Q: What is the target, and where does the binder sit on it?

A: The target is cytokinin riboside 5'-monophosphate phosphoribohydrolase from Bacteroidota. The site is mostly helical, formed by the N-terminal segment and a stretch from the middle of the chain, and it mixes hydrophobic side chains with basic ones. All structures and binding effects described here are computed, and none has been measured.

Q: The target sequence is: MNVLMEFIHGFRRLHFVGPCVTFFGSARFEENHPIYHSTRALAGAVAELGFTVMTGGGAGLMEAANRGAKDVGGRSVGCNISLPSPQAVNRYLDKWVTIRYFFIRKTLLIKYSFAFIVLPGGFGTLDEFFEAVTLTQTKKILQFPIIIFDRAFHEELLRHLDHMIEAGTISREDLELIVVADEIPVIIDFLRRQSIEKFLLQPEVKRLPRQWLFEKA

The starting design, a 70-residue minibinder, is: MKTFLEDLEEFLENSSEEKIAVFLAWALSVLVKVPGVSEDISDEELIKRFAKYMDENPELYEEFLAIGKQ

The two are predicted to dock like this:
């Protein structure tokens, strides 16, 4: 029952905030760092598209993303994890939920994220990245874009993914929805195109094929 | 005769995290249809309404039971 109660609590706080784009990144970059400024600007542009900006709710680049959404009057939320050492949430959240069970947090993040944006980060950031890739590979989720921001920081990761393809431990199709981009307009254009595609696969797509079918029958 | 909450409690106690995650993902598609889901009600009241909805919908109940089996 504790699992169900936590899930219901997370569902109710996150379900009605609108479609989210979730940013993962280091808690350790300060506001004077260039990547903090870039993340803040990127998240503002994402919010201007109409997406809710979601993070883990912590400091560093998570704060930069949440702050960027607030800069433009957008929606800003956090899906935090409860750790033995208490961690404060950043001050740029409209709502947040703190989850004890990692698998519940994963379920909520995957359900409510339209896309992931992977920023420079450490092990936690990579854990979220590989979890999303694995879920796409095993077809537990479909049409889940993963955007890697800052090619230079991620260069060795990208090389390693190429080595895995060459060795045959993954296929090129396993990385189909991964996009690497350094420029905000490229990312925004990609997200816009993806929202049109997903929107066509949602209730409107279902109505259009049925109306078209009846008109032709 | 068991209720949905009795079966759910047993399922949550006896299932792997992977199987519980499958259930939770499935449950989201049902929860949005539960009467009053968007109203200002407590989490406990929503759980009661969800359970009632499941008890009243044999096809959905069978879908739940199937998750527990495979």
């Amino acid at each position: 029952m504790n699992v169900l109660m936590e899930f219901i609590h997370g569902f109710r706080r996150l379900h009605f905030v609108g479609p989210c784009v979730t940013f993962f990144g280091s808690a350790r970059f300060e506001e004077n760092h260039p990547i903090y400024h870039s993340t803040r600007a990127l998240a503002g542009a994402v919010a201007e598209l109409g997406f809710t900006v979601m993070t883990g709710g912590g400091a560093g680049l998570m704060e930069a993303a949440n702050r960027g959404a607030k800069d433009v009057g957008g929606r800003s939320v956090g899906c935090n994890i409860s750790l033995p050492s208490p961690q404060a949430v950043n001050r740029y959240l409209d709502k947040w939920v703190t989850i004890r069970y990692f698998f519940i947090r994963k379920t909520l993040l995957i359900k409510y994220s339209f896309a992931f944006i992977v920023l420079p980060g450490g092990f936690g950031t990579l854990d979220e990245f590989f979890e999303a890739v694995t879920l796409t590979q095993t077809k537990k989720i479909l049409q889940f874009p993963i955007i890697i921001f800052d090619r230079a920081f991620h260069e060795e990761l990208l090389r390693h993914l190429d080595h895995m393809i060459e060795a045959g431990t993954i296929s090129r199709e396993d990385l189909e929805l991964i996009v690497v981009a350094d420029e905000i307009p490229v990312i925004i254009d990609f997200l816009r195109r993806q929202s049109i595609e997903k929107f066509l696969l949602q209730p409107e797509v279902k109505r259009l094929p049925r109306q078209w079918l009846f008109e032709k029958a | 005769m068991k209720t949905f909450l009795e079966d759910l409690e047993e399922f949550l106690e006896n299932s792997s995290e992977e199987k519980i995650a499958v259930f939770l993902a499935w449950a989201l598609s049902v929860l949005v249809k539960v009467p009053g889901v968007s109203e200002d009600i407590s989490d406990e009241e929503l759980i009661k309404r969800f359970a009632k909805y499941m008890d009243e919908n044999p096809e959905l109940y069978e879908e739940f039971l199937a998750i527990g089996k495979q």

How do the two meet?

A: Binder helix 2 lies along the site. Its E17 and I20 rest against target F103, while L24, L28, L31 and V32 cover a patch around target F7, I8 and F11. The following binder loop makes backbone hydrogen bonds to target R12, which also forms a salt bridge with D43 of binder helix 3. Each candidate is compared with the reference, the best design so far, beginning with this one.

Q: What does E18->Q, in binder helix 2, do?

A: It is predicted to be neutral, so the reference stays. E18 forms a salt bridge with target K140, whereas glutamine has no lasting contact. That ion pair apparently contributes little, as often happens when water competes for the charges.

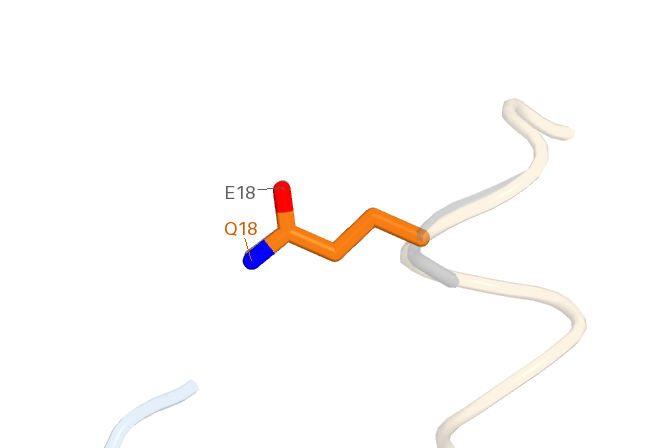
Close-up of E18->Q with the old binder laid onto the new pose, the old side chain gray and the new one orange; target residues, blue in close-ups, are too distant to appear here. Only one of the repeated predictions is pictured each time, with dashes for its possible hydrogen bonds; only those that persist from model to model count as bonds in the text.

Q: And L24->Y, further along that helix?

A: This candidate ranks worse and is set aside. Leucine lies against target F7, but with tyrosine the binder cannot be placed reliably. A larger ring with a polar tip may fit this hydrophobic spot poorly, though the uncertain structure cannot confirm that.

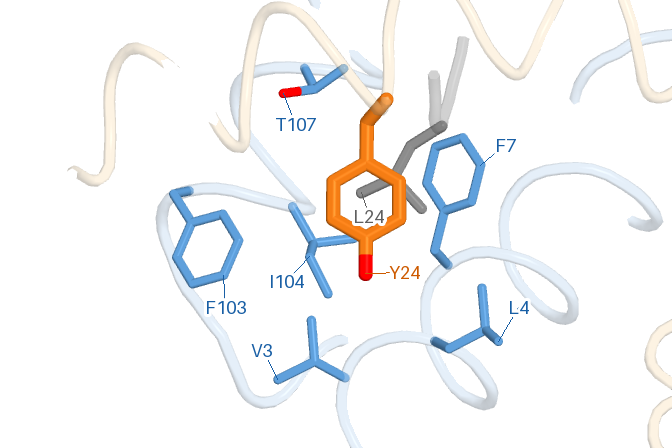
L24->Y is shown with target V3, L4, F7, F103, I104 and T107.

Q: How does E62->N in binder helix 4 fare?

A: It ranks about level with the reference and is not kept. Neither side chain holds a contact with the target, which probably explains why removing the charge matters so little.

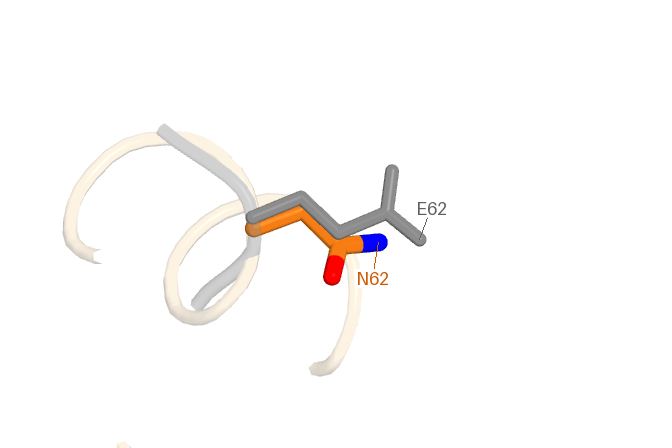
Close-up of E62->N, with no target residue near enough to draw.

Q: What about A21->R in helix 2?

A: The change is predicted to be deleterious, so alanine stays. A21 only grazes target F103 and T107, and the arginine candidate has no dependable modelled position. A long, charged side chain may be hard to accommodate here, but that is an inference.

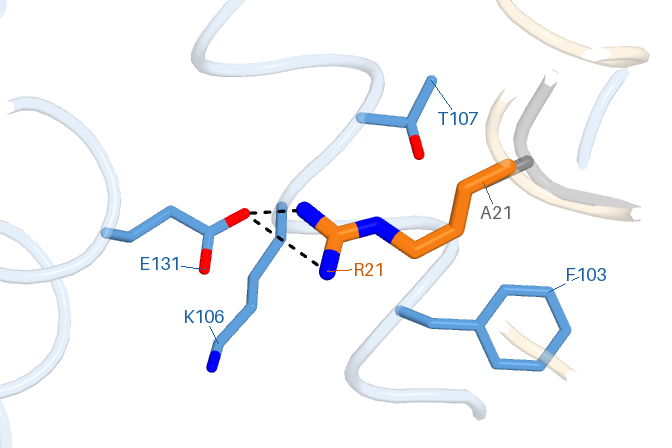
A21->R appears with target F103, K106, T107 and E131.

Q: What happens with S29->D, also in helix 2?

A: It ranks far better and becomes the reference. Serine has no regular partner, while aspartate forms a salt bridge with target K111. Elsewhere, binder A27 and L31 gain contact with target F7 and binder D43 gains a hydrogen bond to target H9, although the backbone bond from binder S42 to target R12 goes. Pairing with a lysine at the edge of the hydrophobic patch plausibly helps seat the whole helix.

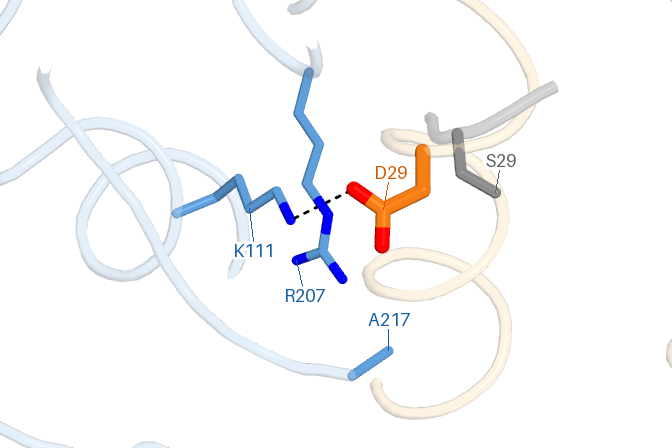
S29->D is shown with target K111, R207 and A217.

Q: And D29->Q at that same position?

A: That candidate ranks far worse, and D29 is carried forward. Glutamine loses the salt bridge to target K111 and finds no substitute. Binder L8 also loses target L4, and binder A27 and L31 lose target F7. Serine and glutamine are both polar but uncharged, so the negative charge is probably what counts, perhaps together with aspartate's short reach.

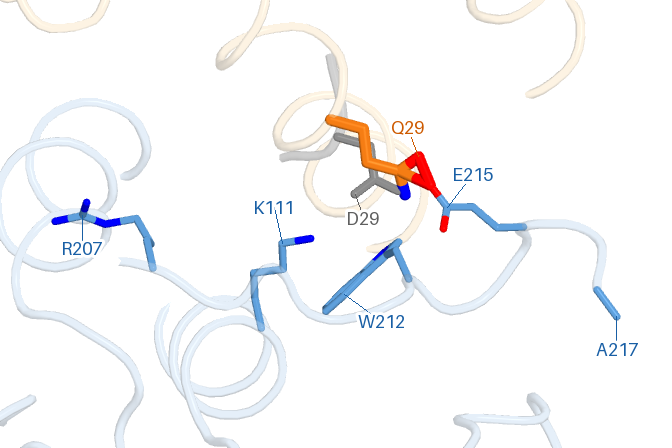
D29->Q appears with target K111, R207, W212, E215 and A217.

Q: How does E17->D, early in helix 2, compare?

A: It ranks worse, leaving the reference as it is. Both acids lie against target F103, so the contacts alone do not explain the difference. Glutamate's extra methylene may offer the ring more nonpolar surface.

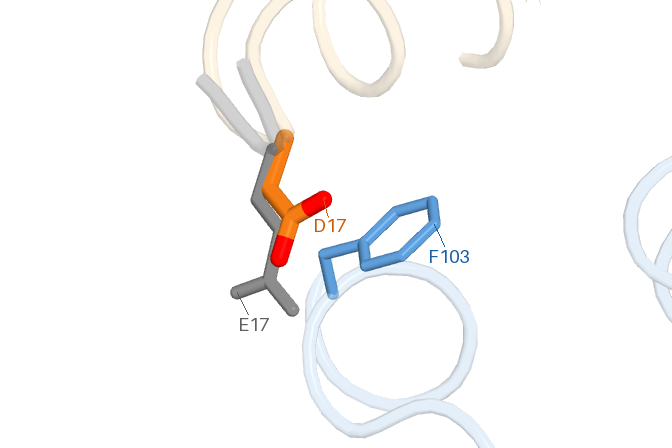
E17->D is shown beside target F103.

Q: What does K48->E do in binder helix 3?

A: The prediction is neutral, and K48 remains. Neither residue engages the target in a sustained way. Although the site has several basic residues, extra negative charge seems to bring little when it has no partner.

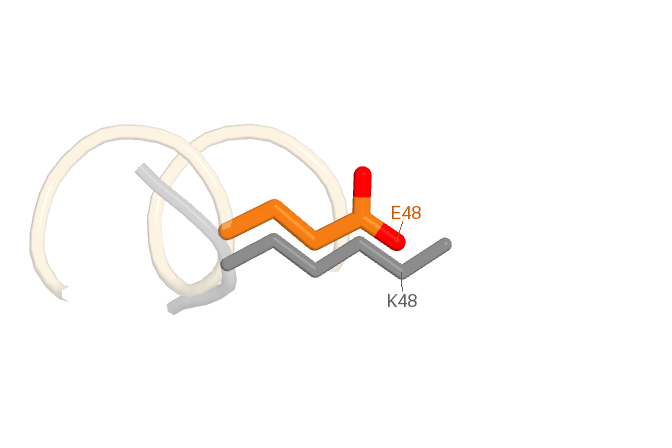
Close-up of K48->E, with no target residue within drawing distance.

Q: Back in helix 2, what about A21->T?

A: This change is predicted to be beneficial, and it joins D29 in the reference. Alanine here just brushes target T107, while threonine brushes both T107 and F103. Such light contacts give only a partial explanation. Given that arginine ranks worse, the position may have room for a little extra bulk but not for a long, charged chain.

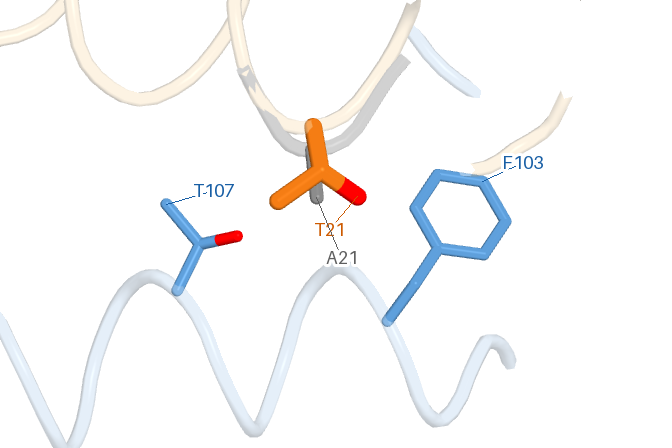
A21->T appears with target F103 and T107.

Q: How does E17->S fare?

A: It ranks far worse, so glutamate stays. Serine gives up the contact with target F103. Further away, binder E39 loses the contacts it has in the reference with target F16 and K95, and binder D43 loses its hydrogen bond to target H9. New contacts from binder L12, L24 and L28, to target V3, T107 and Y112 respectively, evidently do not compensate. Together with the aspartate result, this suggests that position 17 needs length to cover F103.

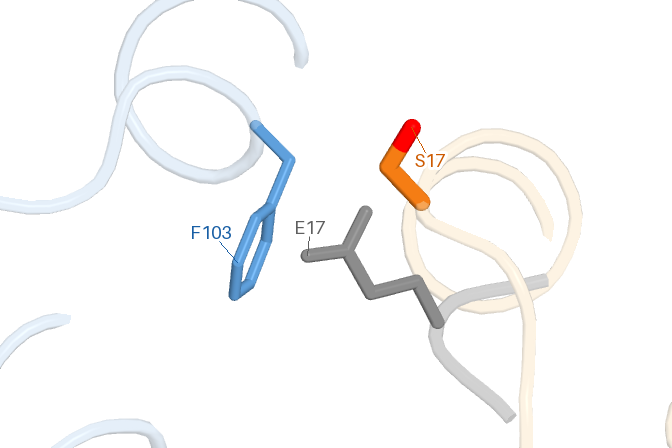
E17->S is shown with target F103.

Q: What about I41->Y, in the binder loop between helices 2 and 3?

A: The change is predicted to be deleterious and is dropped. Either residue bonds to target R12 through its backbone. With tyrosine, binder L12 reaches target V3 and binder S42 regains its backbone bond to R12, but binder E39 loses target F16 and K95. The bulky ring may shift the loop at E39's expense.

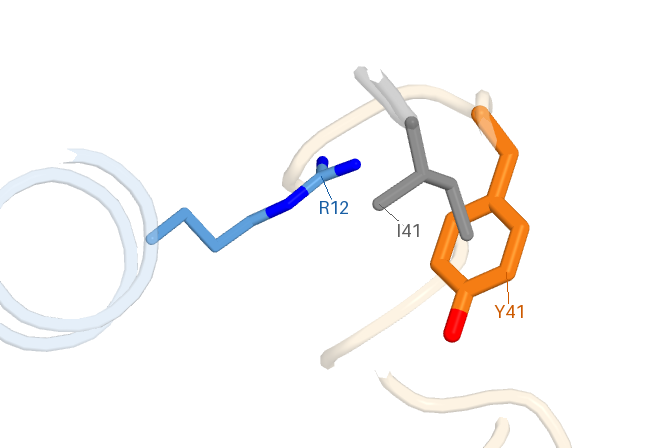
I41->Y appears beside target R12.

Q: And A25->N, in the middle of helix 2?

A: This candidate ranks better, so the reference now carries T21, N25 and D29. Alanine and asparagine both make only glancing contact with target T107, which leaves the gain unexplained. An amide could suit the neighborhood of a threonine hydroxyl, but no hydrogen bond between them is predicted.

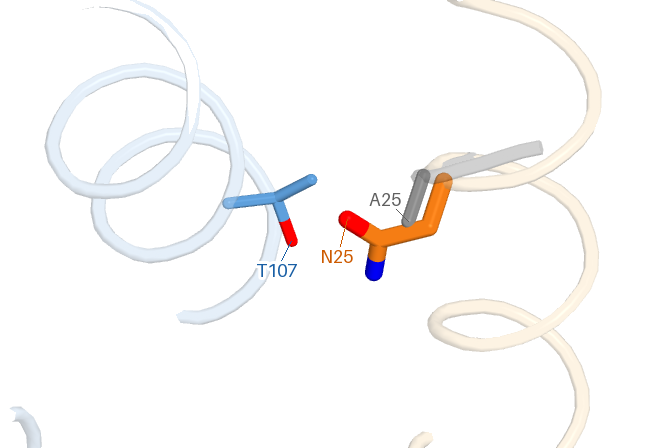
A25->N is shown with target T107.

Q: What does E39->M do in the binder loop?

A: It ranks worse, and E39 is retained. Glutamate forms a salt bridge with target K95, rests against F16 and bonds to R12 through its backbone. Methionine keeps none of these, even though its backbone has the same chemistry. The charge pair may therefore hold the loop where the other contacts can form.

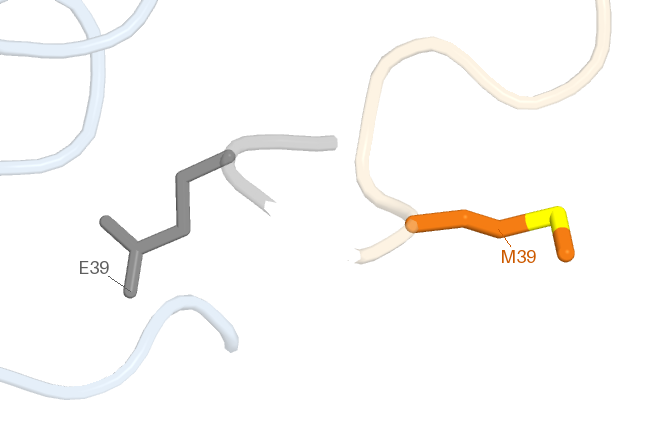
Close-up of E39->M with the old binder laid onto the new pose, and no target residue close enough to draw.

Q: How about L31->V in helix 2?

A: Valine is predicted to be deleterious there, so the reference keeps leucine. L31 spans target F7, I8 and F11, whereas valine reaches only F11. Being hydrophobic seems insufficient without the length to cover the patch. Valine's branching next to the backbone also suits a helix less well.

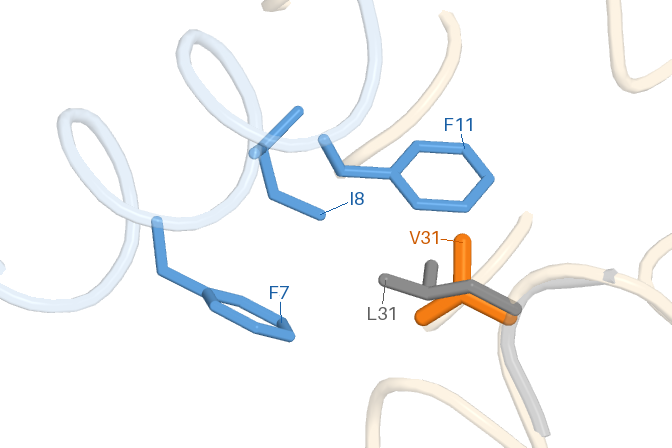
L31->V appears with target F7, I8 and F11.

Q: What happens with L12->F in binder helix 1?

A: The ranking is essentially unchanged, and L12 stays. Leucine skims target V3 and L4, and phenylalanine settles against them more fully. Closer contact at this end of the target helix apparently adds little to predicted binding.

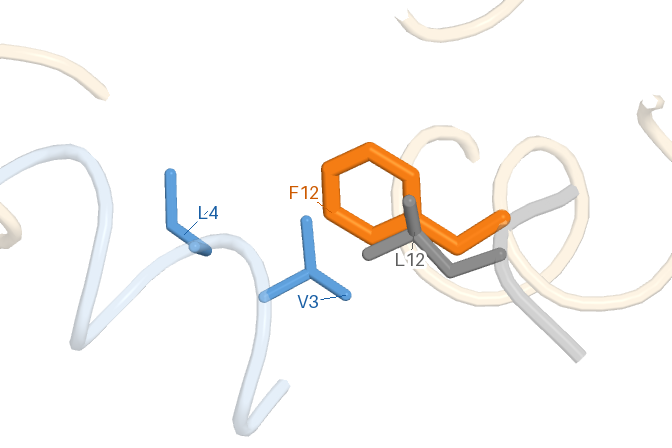
L12->F is shown with target V3 and L4.

Q: What does L24->Y do in the current reference, with T21, N25 and D29 present?

A: It ranks far worse and is not adopted. Leucine now sits among target F7, F103 and I104. Tyrosine keeps those neighbors and adds target V3, while binder E44 gains contact with target M5, so lost contacts are not the explanation. Tyrosine ranks worse in both backgrounds, which suggests that its bulk or a buried hydroxyl is costly where the two target segments meet.

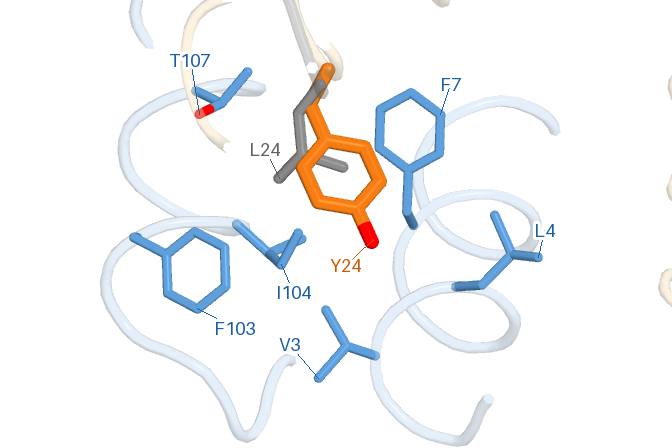
L24->Y appears among target V3, L4, F7, F103, I104 and T107.

Q: Which design ranks best overall?

A: The one carrying A21->T, A25->N and S29->D. It ranks far better than the start, and its interface is predicted with confidence.

Its sequence is: MKTFLEDLEEFLENSSEEKITVFLNWALDVLVKVPGVSEDISDEELIKRFAKYMDENPELYEEFLAIGKQ

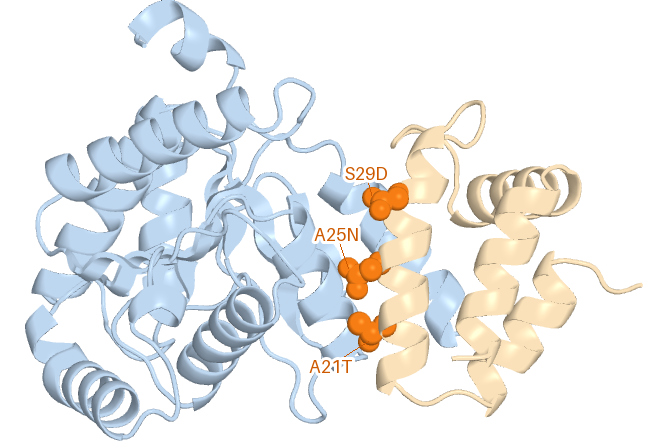
The whole final complex, with the target pale blue, the binder pale orange and the side chains that differ from the start as orange spheres.

Q: So what does this target want from a binder?

A: The predictions favor a helix with an aliphatic face. Binder L24 bridges target F7, F103 and I104, and binder L31 spans target F7, I8 and F11. Binder L28, V32, L46 and I47 extend that surface, though no candidate varies them.

Around this face, they favor well-placed acids: binder D29 paired with target K111, binder E39 paired with target K95, and a full-length glutamate at binder position 17 against target F103. The binder's loop backbone and D43 hold target R12. Near target T107, modest polar side chains rank best, with threonine at binder position 21 and asparagine at 25.

The changes at binder positions 12, 18, 48 and 62 make little difference. What the predictions disfavor is shortening the binder side chain at 17 or 31, removing the acid at 29 or 39, and placing arginine at 21 or tyrosine at 24 or 41.